# Side-chain changes in a nanobody designed against a Burkholderiaceae JAB domain protein

The starting design is a 120-residue nanobody (VHH) modelled against a JAB domain-containing protein from Burkholderiaceae.

Target sequence: MSKCYLTAFGHVELTDDVLDTLYRYRQIKATSSEAGGQLFARFDADRMVILCATEPTTKSRRGRTFFWPSRRDEQQEIEALFADGLHYVGDWHSHPESFPEPSSADIDKIQGIYGNSKHDLNCMMMLIVGTSETAEGIWFGSVSEDGLHPAKLVE

Starting binder sequence: QVQLQESGGGSVQAGGSLRLSCVASGSISSNYIMDWYRQAPGKQRELVAGIESSGIALYGDFVKGRFTISRDNAKNTVYLQMDSLKPEDTAVYYCAAIRWSAESGFRQYWGHGTQVTVSS

Backbone model:
Amino acid sequence: MSKCYLTAFGHVELTDDVLDTLYRYRQIKATSSEAGGQLFARFDADRMVILCATEPTTKSRRGRTFFWPSRRDEQQEIEALFADGLHYVGDWHSHPESFPEPSSADIDKIQGIYGNSKHDLNCMMMLIVGTSETAEGIWFGSVSEDGLHPAKLVE
Amino acid sequence: QVQLQESGGGSVQAGGSLRLSCVASGSISSNYIMDWYRQAPGKQRELVAGIESSGIALYGDFVKGRFTISRDNAKNTVYLQMDSLKPEDTAVYYCAAIRWSAESGFRQYWGHGTQVTVSS
């Protein structure tokens, strides 16, 4: 079942395929590594539909953590998914707790991406998947220069 | 509110060139991603190219270096230079302007389209 959120900049849908991907990377075991990737969307007349959450490209870097230092791999992914008709709209990553909340490090990282991505105007989406499959197991929101704007699940 | 008007379509022989223009009624300089889409009869609309406010250009897979998107913010205009045209490029081409911000929310505006016909 897809999920629809009301964000600071309007309605956003997460498709079933995106949710399936996020749930595969939950840190259920004590040894589970942090995972992360980028979010890609198509735009309907009245909302954003996030259709793709990319997976960690390899597990060799940083012992299963997301590769943060290289913008080249991320830019190549942005170009490749745009060639398939999708726009980059934000990032996702996992947390080991059931009901995730953004850390200060999460906020700093996304604001750094936002500052380097002037072309995305004013906002980037951020999604954090915890271990719970309930609605509270996903934290979703937008990040701007003015701060963090949590989204509200509608369906 | 942005209104978009495409122009520059027409008929051309395979191998020829056309330049499409999209004029916006408002400023597109700082807050909009500008896309070109196309739709052939009986097919779904597909993303051709996009250009961000910074000038970064992105292209659909089938473009293969044949098209170039650009923008002139002073004229509120986005261009699509189409070279080495093929019959498969025959479609209605649509300009779209996309923005999202915490203050304005998500907004997407579409032009009415301009026909491109490529004869073999």

All structures and effects on binding are computed predictions, not measurements. Numbering is sequential along each chain and follows no antibody scheme.

The binder's CDR3 lies on a largely hydrophobic patch, with W100 against target F9, F43, M48 and C123, and F106 forming a backbone hydrogen bond with target F9. In CDR1, D35 hydrogen-bonds to target H87. Binder L47 and L58 rest on the helical target residue F82, while E52 in CDR2 sits near the like charge of target D120.

## 1. G50P and S101E

With G50P and S101E, the variant scores far below the starting design. Binder G50 originally grazes target F82 and S101 rests on target N122, but the variant cannot be placed reliably. Either proline's backbone restriction or the added charge could be responsible.

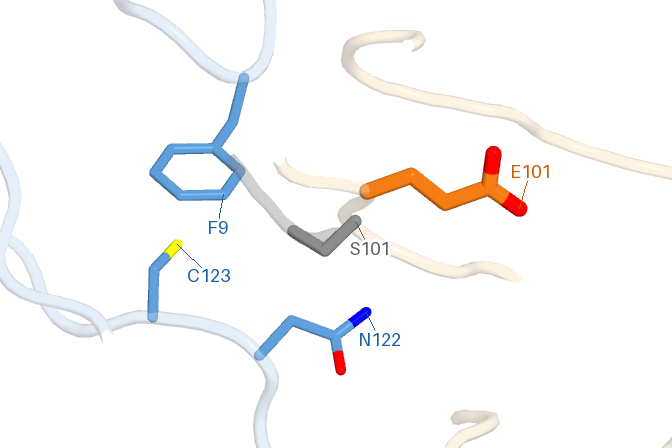
S101E is shown near target F9, N122 and C123, with the old side chain gray, the new one orange and target residues blue. Here and below, any dashes link polar atoms that lie close in one sampled model; the text goes by what most predictions agree on, which may be fewer bonds.

## 2. I98T and W100F

I98T with W100F outperforms the starting design in silico. Binder position 98 keeps its contact with target F43. F100 gives up that residue but retains target F9, M48 and C123, adds L121 and M125, and makes a backbone hydrogen bond to N122. Binder I33 also reaches target F43. The smaller ring may fit this patch better, though neither change is tested alone. Both are carried forward.

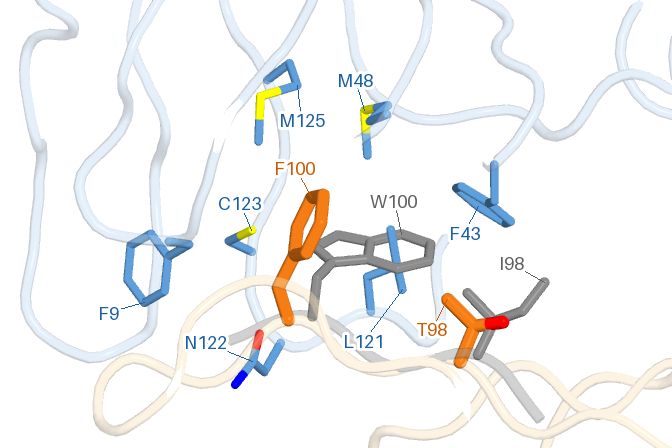
W100F and I98T are shown among target F9, F43, M48, L121, N122, C123 and M125.

## 3. D35N and L58V

D35N and L58V together score far below the best design so far, and no dependable pose emerges. Asparagine may alter the hydrogen bond that binder D35 makes to target H87, and valine may be too short to cover target E79 and F82 as leucine does.

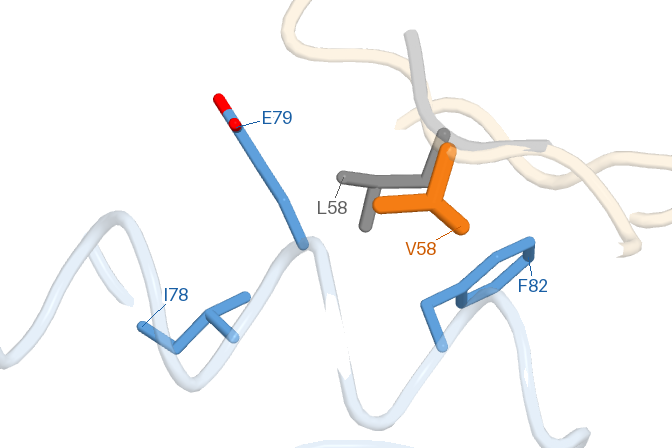
L58V is laid onto the earlier design's pose beside target I78, E79 and F82.

## 4. Y59K, R99Y and F100L

The variant carrying Y59K, R99Y and F100L underperforms by a wide margin in silico, and its placement is uncertain. Binder Y59 and R99 have only marginal contacts beforehand, whereas F100 is surrounded by hydrophobic target side chains. Losing that ring is a plausible cause, but the other changes may contribute.

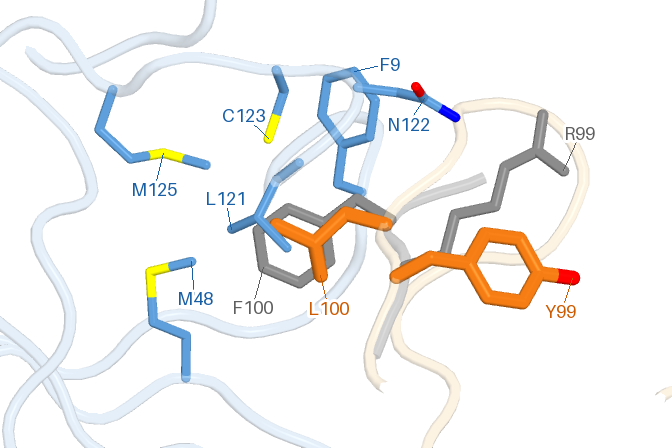
F100L and R99Y appear with target F9, M48, L121, N122, C123 and M125.

## 5. I56S, F100W and G105P

Combining I56S, F100W and G105P gives a variant that scores far below the best design so far and lacks a reliable pose. Before the changes, binder I56 has no stable contact and G105 skims target F9 and G10. The starting design accommodates W100, so suspicion falls partly on proline, which could distort CDR3 beside its backbone bond to target F9.

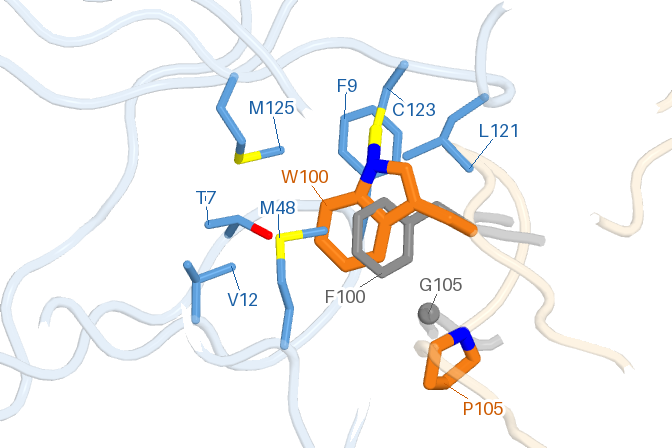
F100W and G105P are drawn near target T7, F9, M48, L121 and C123.

## 6. E52Y and S54N

E52Y with S54N scores above the best design so far. Binder E52 previously lies against target D120, while the tyrosine only brushes target H87 and Y88. N54 now meets target D120, where serine had no lasting contact. Placing a neutral polar neighbour by this acid in place of a carboxylate probably eases repulsion. Both changes are kept.

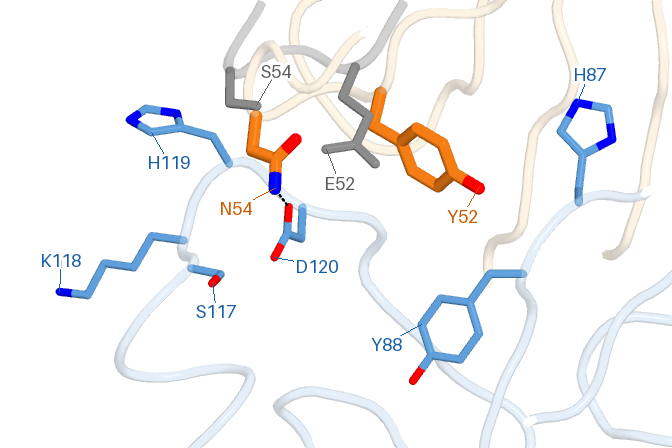
E52Y and S54N are shown with target H87, Y88, H119 and D120.

## 7. I33T and G105L

The pair I33T and G105L underperforms the best design so far in silico. Binder L105 gains packing against target T7, F9 and M125. However, T33 retains only a faint contact with target L121, where isoleucine covered F43, H87 and L121, and binder L58 loses target I78. These losses appear to outweigh the new packing.

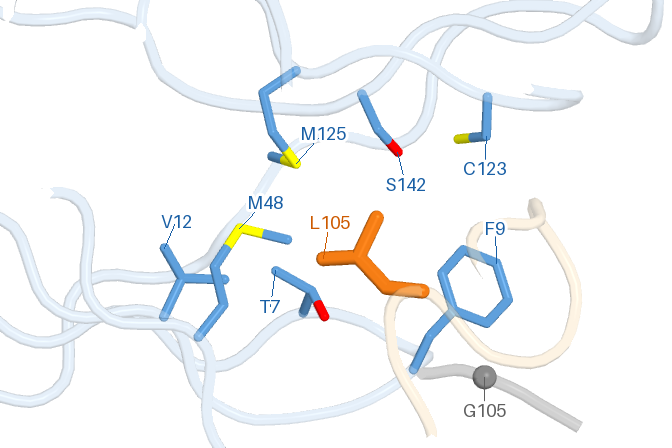
G105L is shown near target T7, F9 and M125, with the old binder laid onto the new pose.

## 8. I56L, A57T and F106L

I56L, A57T and F106L leave the variant about level with the best design so far. Binder L106 preserves the backbone bond to target F9 and the packing against F43, D46 and R47, suggesting that an aromatic ring is unnecessary here. Binder L56 lightly touches target Q75 and K118, and position 57 still has no regular partner. The variant is not adopted.

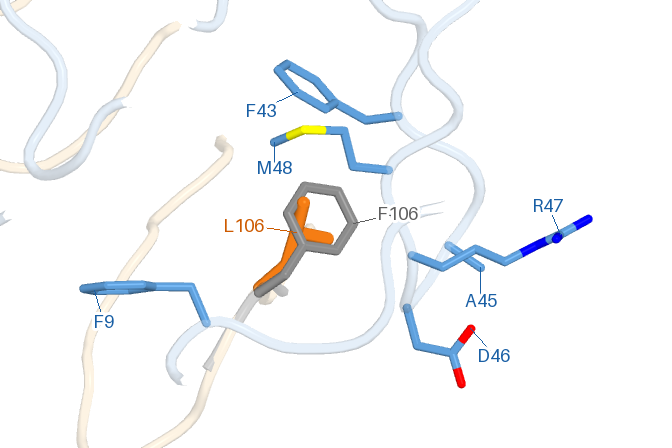
F106L appears beside target F9, F43, D46 and R47.

## 9. L58M, Y59S and Q108G

With L58M, Y59S and Q108G, the variant scores below the best design so far. Binder M58 covers target I78, E79 and F82 as leucine does, and binder Y52 gains a hydrogen bond to target H87. Only glancing contacts disappear, those of binder Y59 with target A83 and binder Q108 with target F43 and A45. The contacts do not clearly explain the decline.

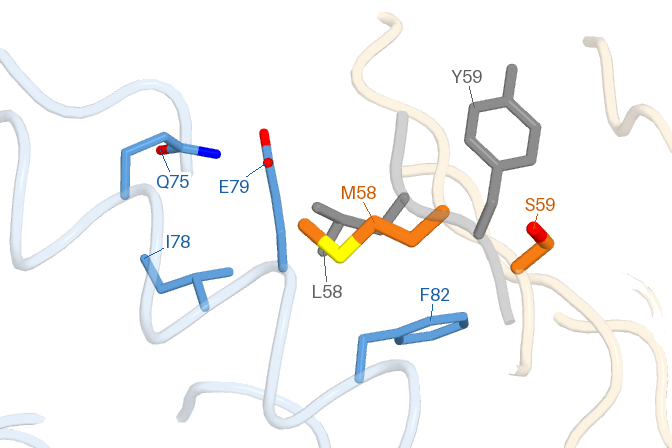
L58M and Y59S are drawn with target Q75, I78, E79 and F82.

## 10. T98F and F106R

T98F with F106R underperforms severely in silico. Binder F98 still meets target F43, but R106 loses both the backbone bond to target F9 and the packing on F43, D46 and R47. Binder I33 also leaves target F43, and new hydrogen bonds from binder R107 to the backbone of target A8 and F9 do not compensate. Extra bulk and charge around this hydrophobic patch may displace CDR3.

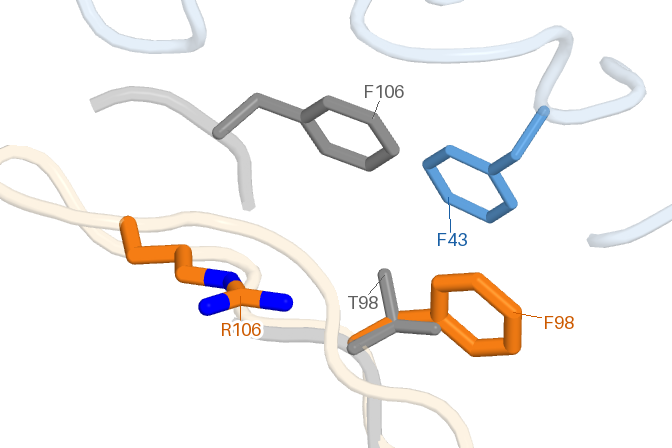
F106R and T98F are shown with target F43, with the old binder laid onto the new pose.

## 11. Y32L and D35S

Y32L plus D35S scores far below the best design so far, with no trustworthy pose. Binder Y32 has no persistent contact to lose, while D35 bonds to target H87. Together with variant 3, this suggests that the aspartate matters, although it is never replaced alone.

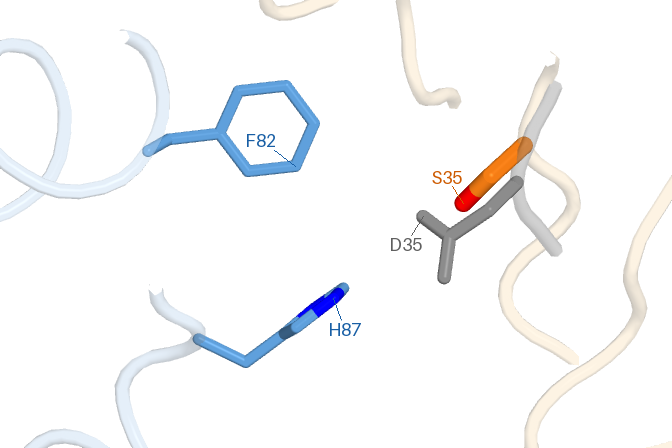
D35S is shown beside target F82 and H87.

## 12. I56Q, A102R and F106L

The combination of I56Q, A102R and F106L outperforms the best design so far in silico. Binder R102 keeps alanine's contact with target F9 and adds a salt bridge to target D146. Binder L106 maintains the backbone bond, and Q56 only grazes target Q75, K118 and H119. Since F106L is also part of the level variant 8, the salt bridge is a likely, though unisolated, source of the gain. All three changes are carried forward.

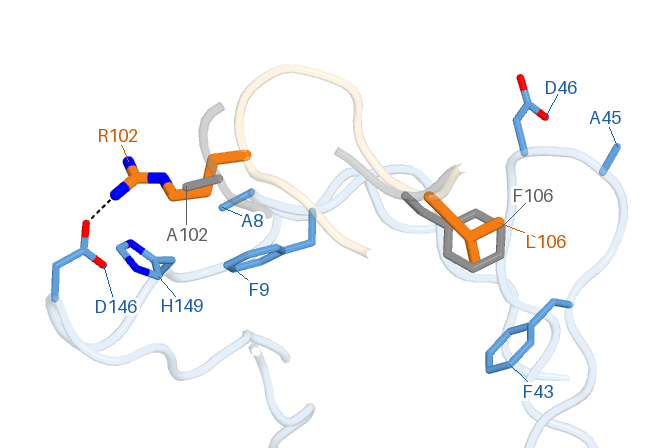
F106L and A102R appear with target F9, F43, D46 and D146.

## 13. Q56L, R99I and E103T

Q56L, R99I and E103T together score on a par with the best design so far. Binder position 56 stays peripheral, now brushing target Q75 and I78, and positions 99 and 103 have no stable contact before or after. This fits a minor role for these side chains, and the variant is set aside.

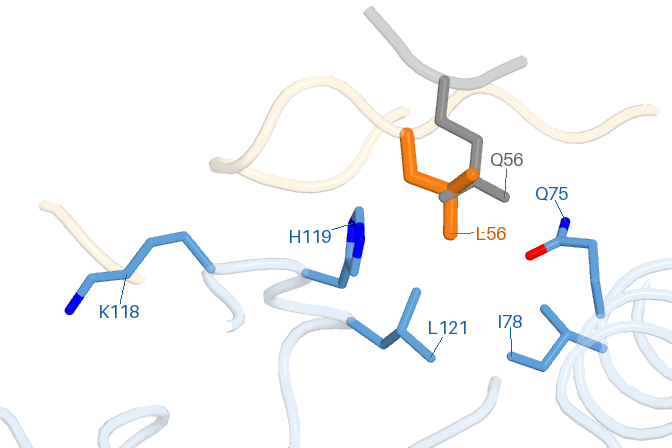
Q56L is drawn near target Q75, I78, K118 and H119.

## 14. N54I, L58E and F100I

A variant with N54I, L58E and F100I greatly underperforms in silico and cannot be positioned with confidence. In the earlier pose, binder I54 would put a nonpolar group by target D120, and E58 would bring an acid up to target E79. Binder I100 would lack the ring that meets target F43, M48, L121 and C123. Any of these could be costly.

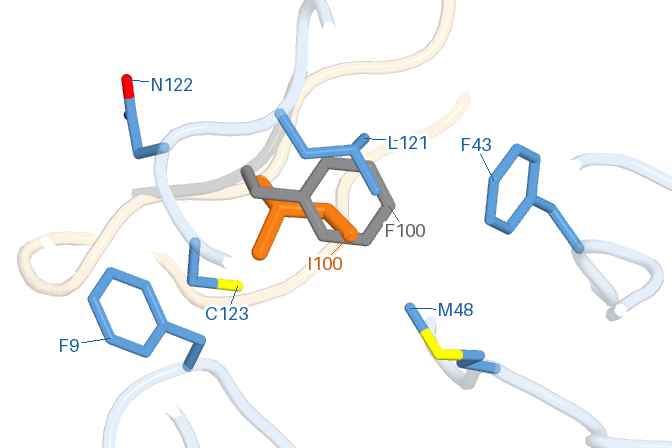
F100I is shown among target F9, F43, M48, L121, N122 and C123.

## 15. Q56L, L58R and R99I

With Q56L, L58R and R99I, the variant scores above the best design so far. Where binder L58 lay against target E79 and F82, arginine lies along I78 and F82 and forms a salt bridge with D120. Binder L56 remains marginal and I99 has no consistent contact. Elsewhere, binder N31 gains a hydrogen bond to target N122, while binder S53 and D61 lose theirs to target D120 and A83.

Q56L and R99I bring no gain alongside E103T in variant 13, which points to L58R. Arginine seems to suit the site by pairing a nonpolar stem with a positive tip. All three changes are retained.

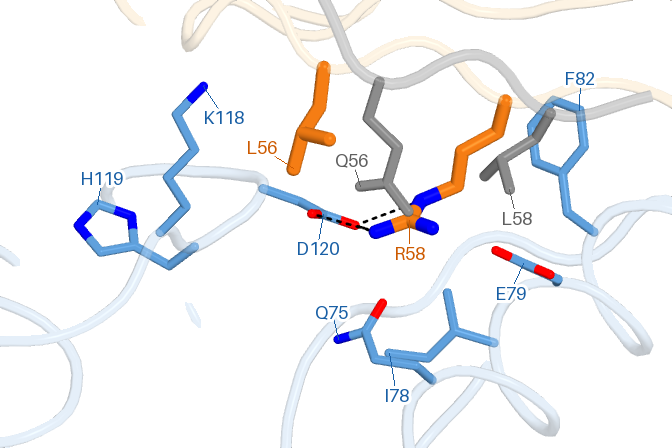
L58R and Q56L appear with target I78, E79, F82, K118 and D120.

## 16. Y52L, R58S and R107Y

Y52L, R58S and R107Y produce a variant that scores far below the best design so far. Binder S58 keeps target F82 but loses I78 and the salt bridge to D120. Binder L52 loses the tyrosine's contacts with target H87 and L121, and Y107 gives up a light touch on target A45 and D46. The reduced CDR2 interface probably accounts for much of the drop.

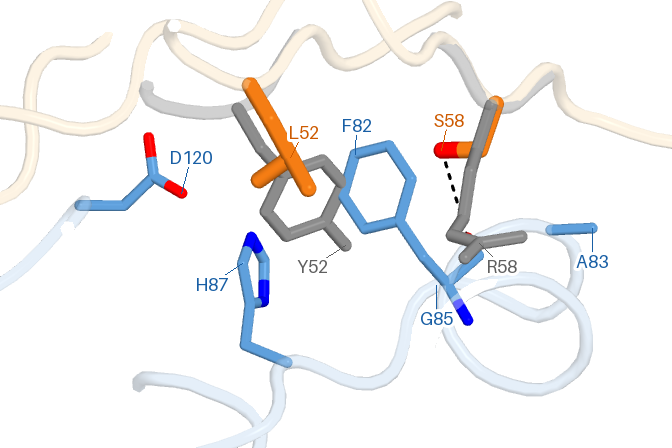
R58S and Y52L are shown near target F82, H87 and D120, with the old binder laid onto the new pose.

## 17. Y32D, G105I and R107I

The set Y32D, G105I and R107I underperforms heavily in silico, leaving no reliable pose. The original binder residues only skim the target: Y32 at L121, G105 at F9 and G10, and R107 at A45 and D46. Such light contacts do not explain the result, though CDR3 may need glycine's flexibility.

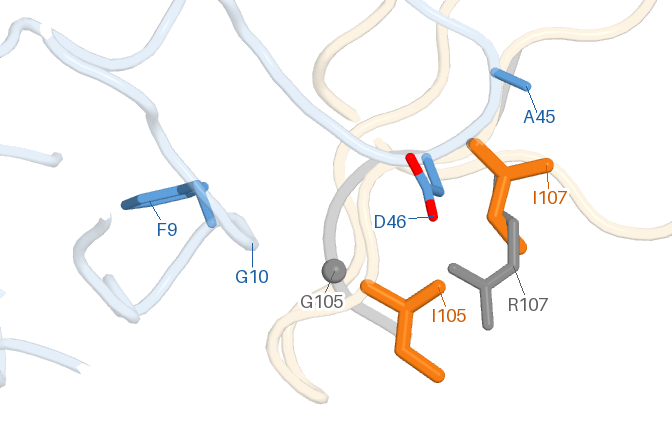
G105I and R107I are drawn with target F9, G10, A45 and D46.

## What this target wants from a binder

Variant 15 is the best design overall, scoring far above the start with a confidently predicted interface. It carries E52Y, S54N, I56L, L58R, I98T, R99I, W100F, A102R and F106L.

Final binder sequence: QVQLQESGGGSVQAGGSLRLSCVASGSISSNYIMDWYRQAPGKQRELVAGIYSNGLARYGDFVKGRFTISRDNAKNTVYLQMDSLKPEDTAVYYCAATIFSRESGLRQYWGHGTQVTVSS

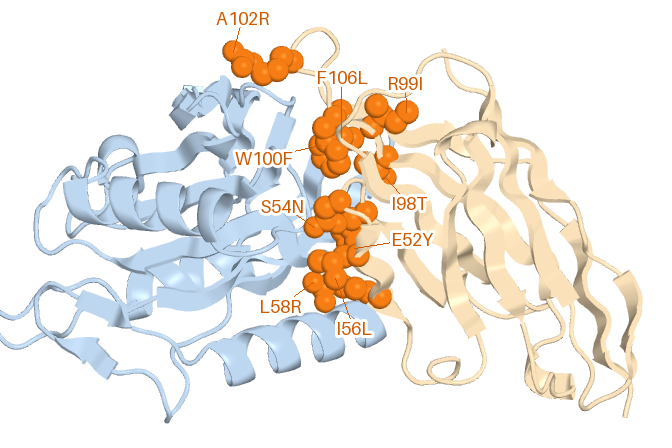
The whole final complex is shown with the target pale blue, the binder pale orange and side chains that differ from the start as orange spheres.

The predictions favor hydrophobic side chains of moderate size over target F9, F43, M48, L121 and C123. The binder supplies these through I33, F100 and either leucine or phenylalanine at 106, whose backbone bonds to target F9. A compact T98 sits alongside them.

Around this core, the predictions favor polar and charged partners: binder D35 for target H87, R58 for target D120 and R102 for target D146. Neutral Y52 and N54 on the binder also appear to suit the region around target D120. Binder positions 56 and 99 contribute little direct contact and accept several side chains.

Changes to avoid, on these predictions, include acids facing target E79 or D120, short side chains at binder 58, aliphatic replacements for F100, and a bulky residue at 98 combined with arginine at 106. Every variant replacing binder D35 or G105 also scores lower. Because the changes always come in groups, these preferences for individual positions remain inferences.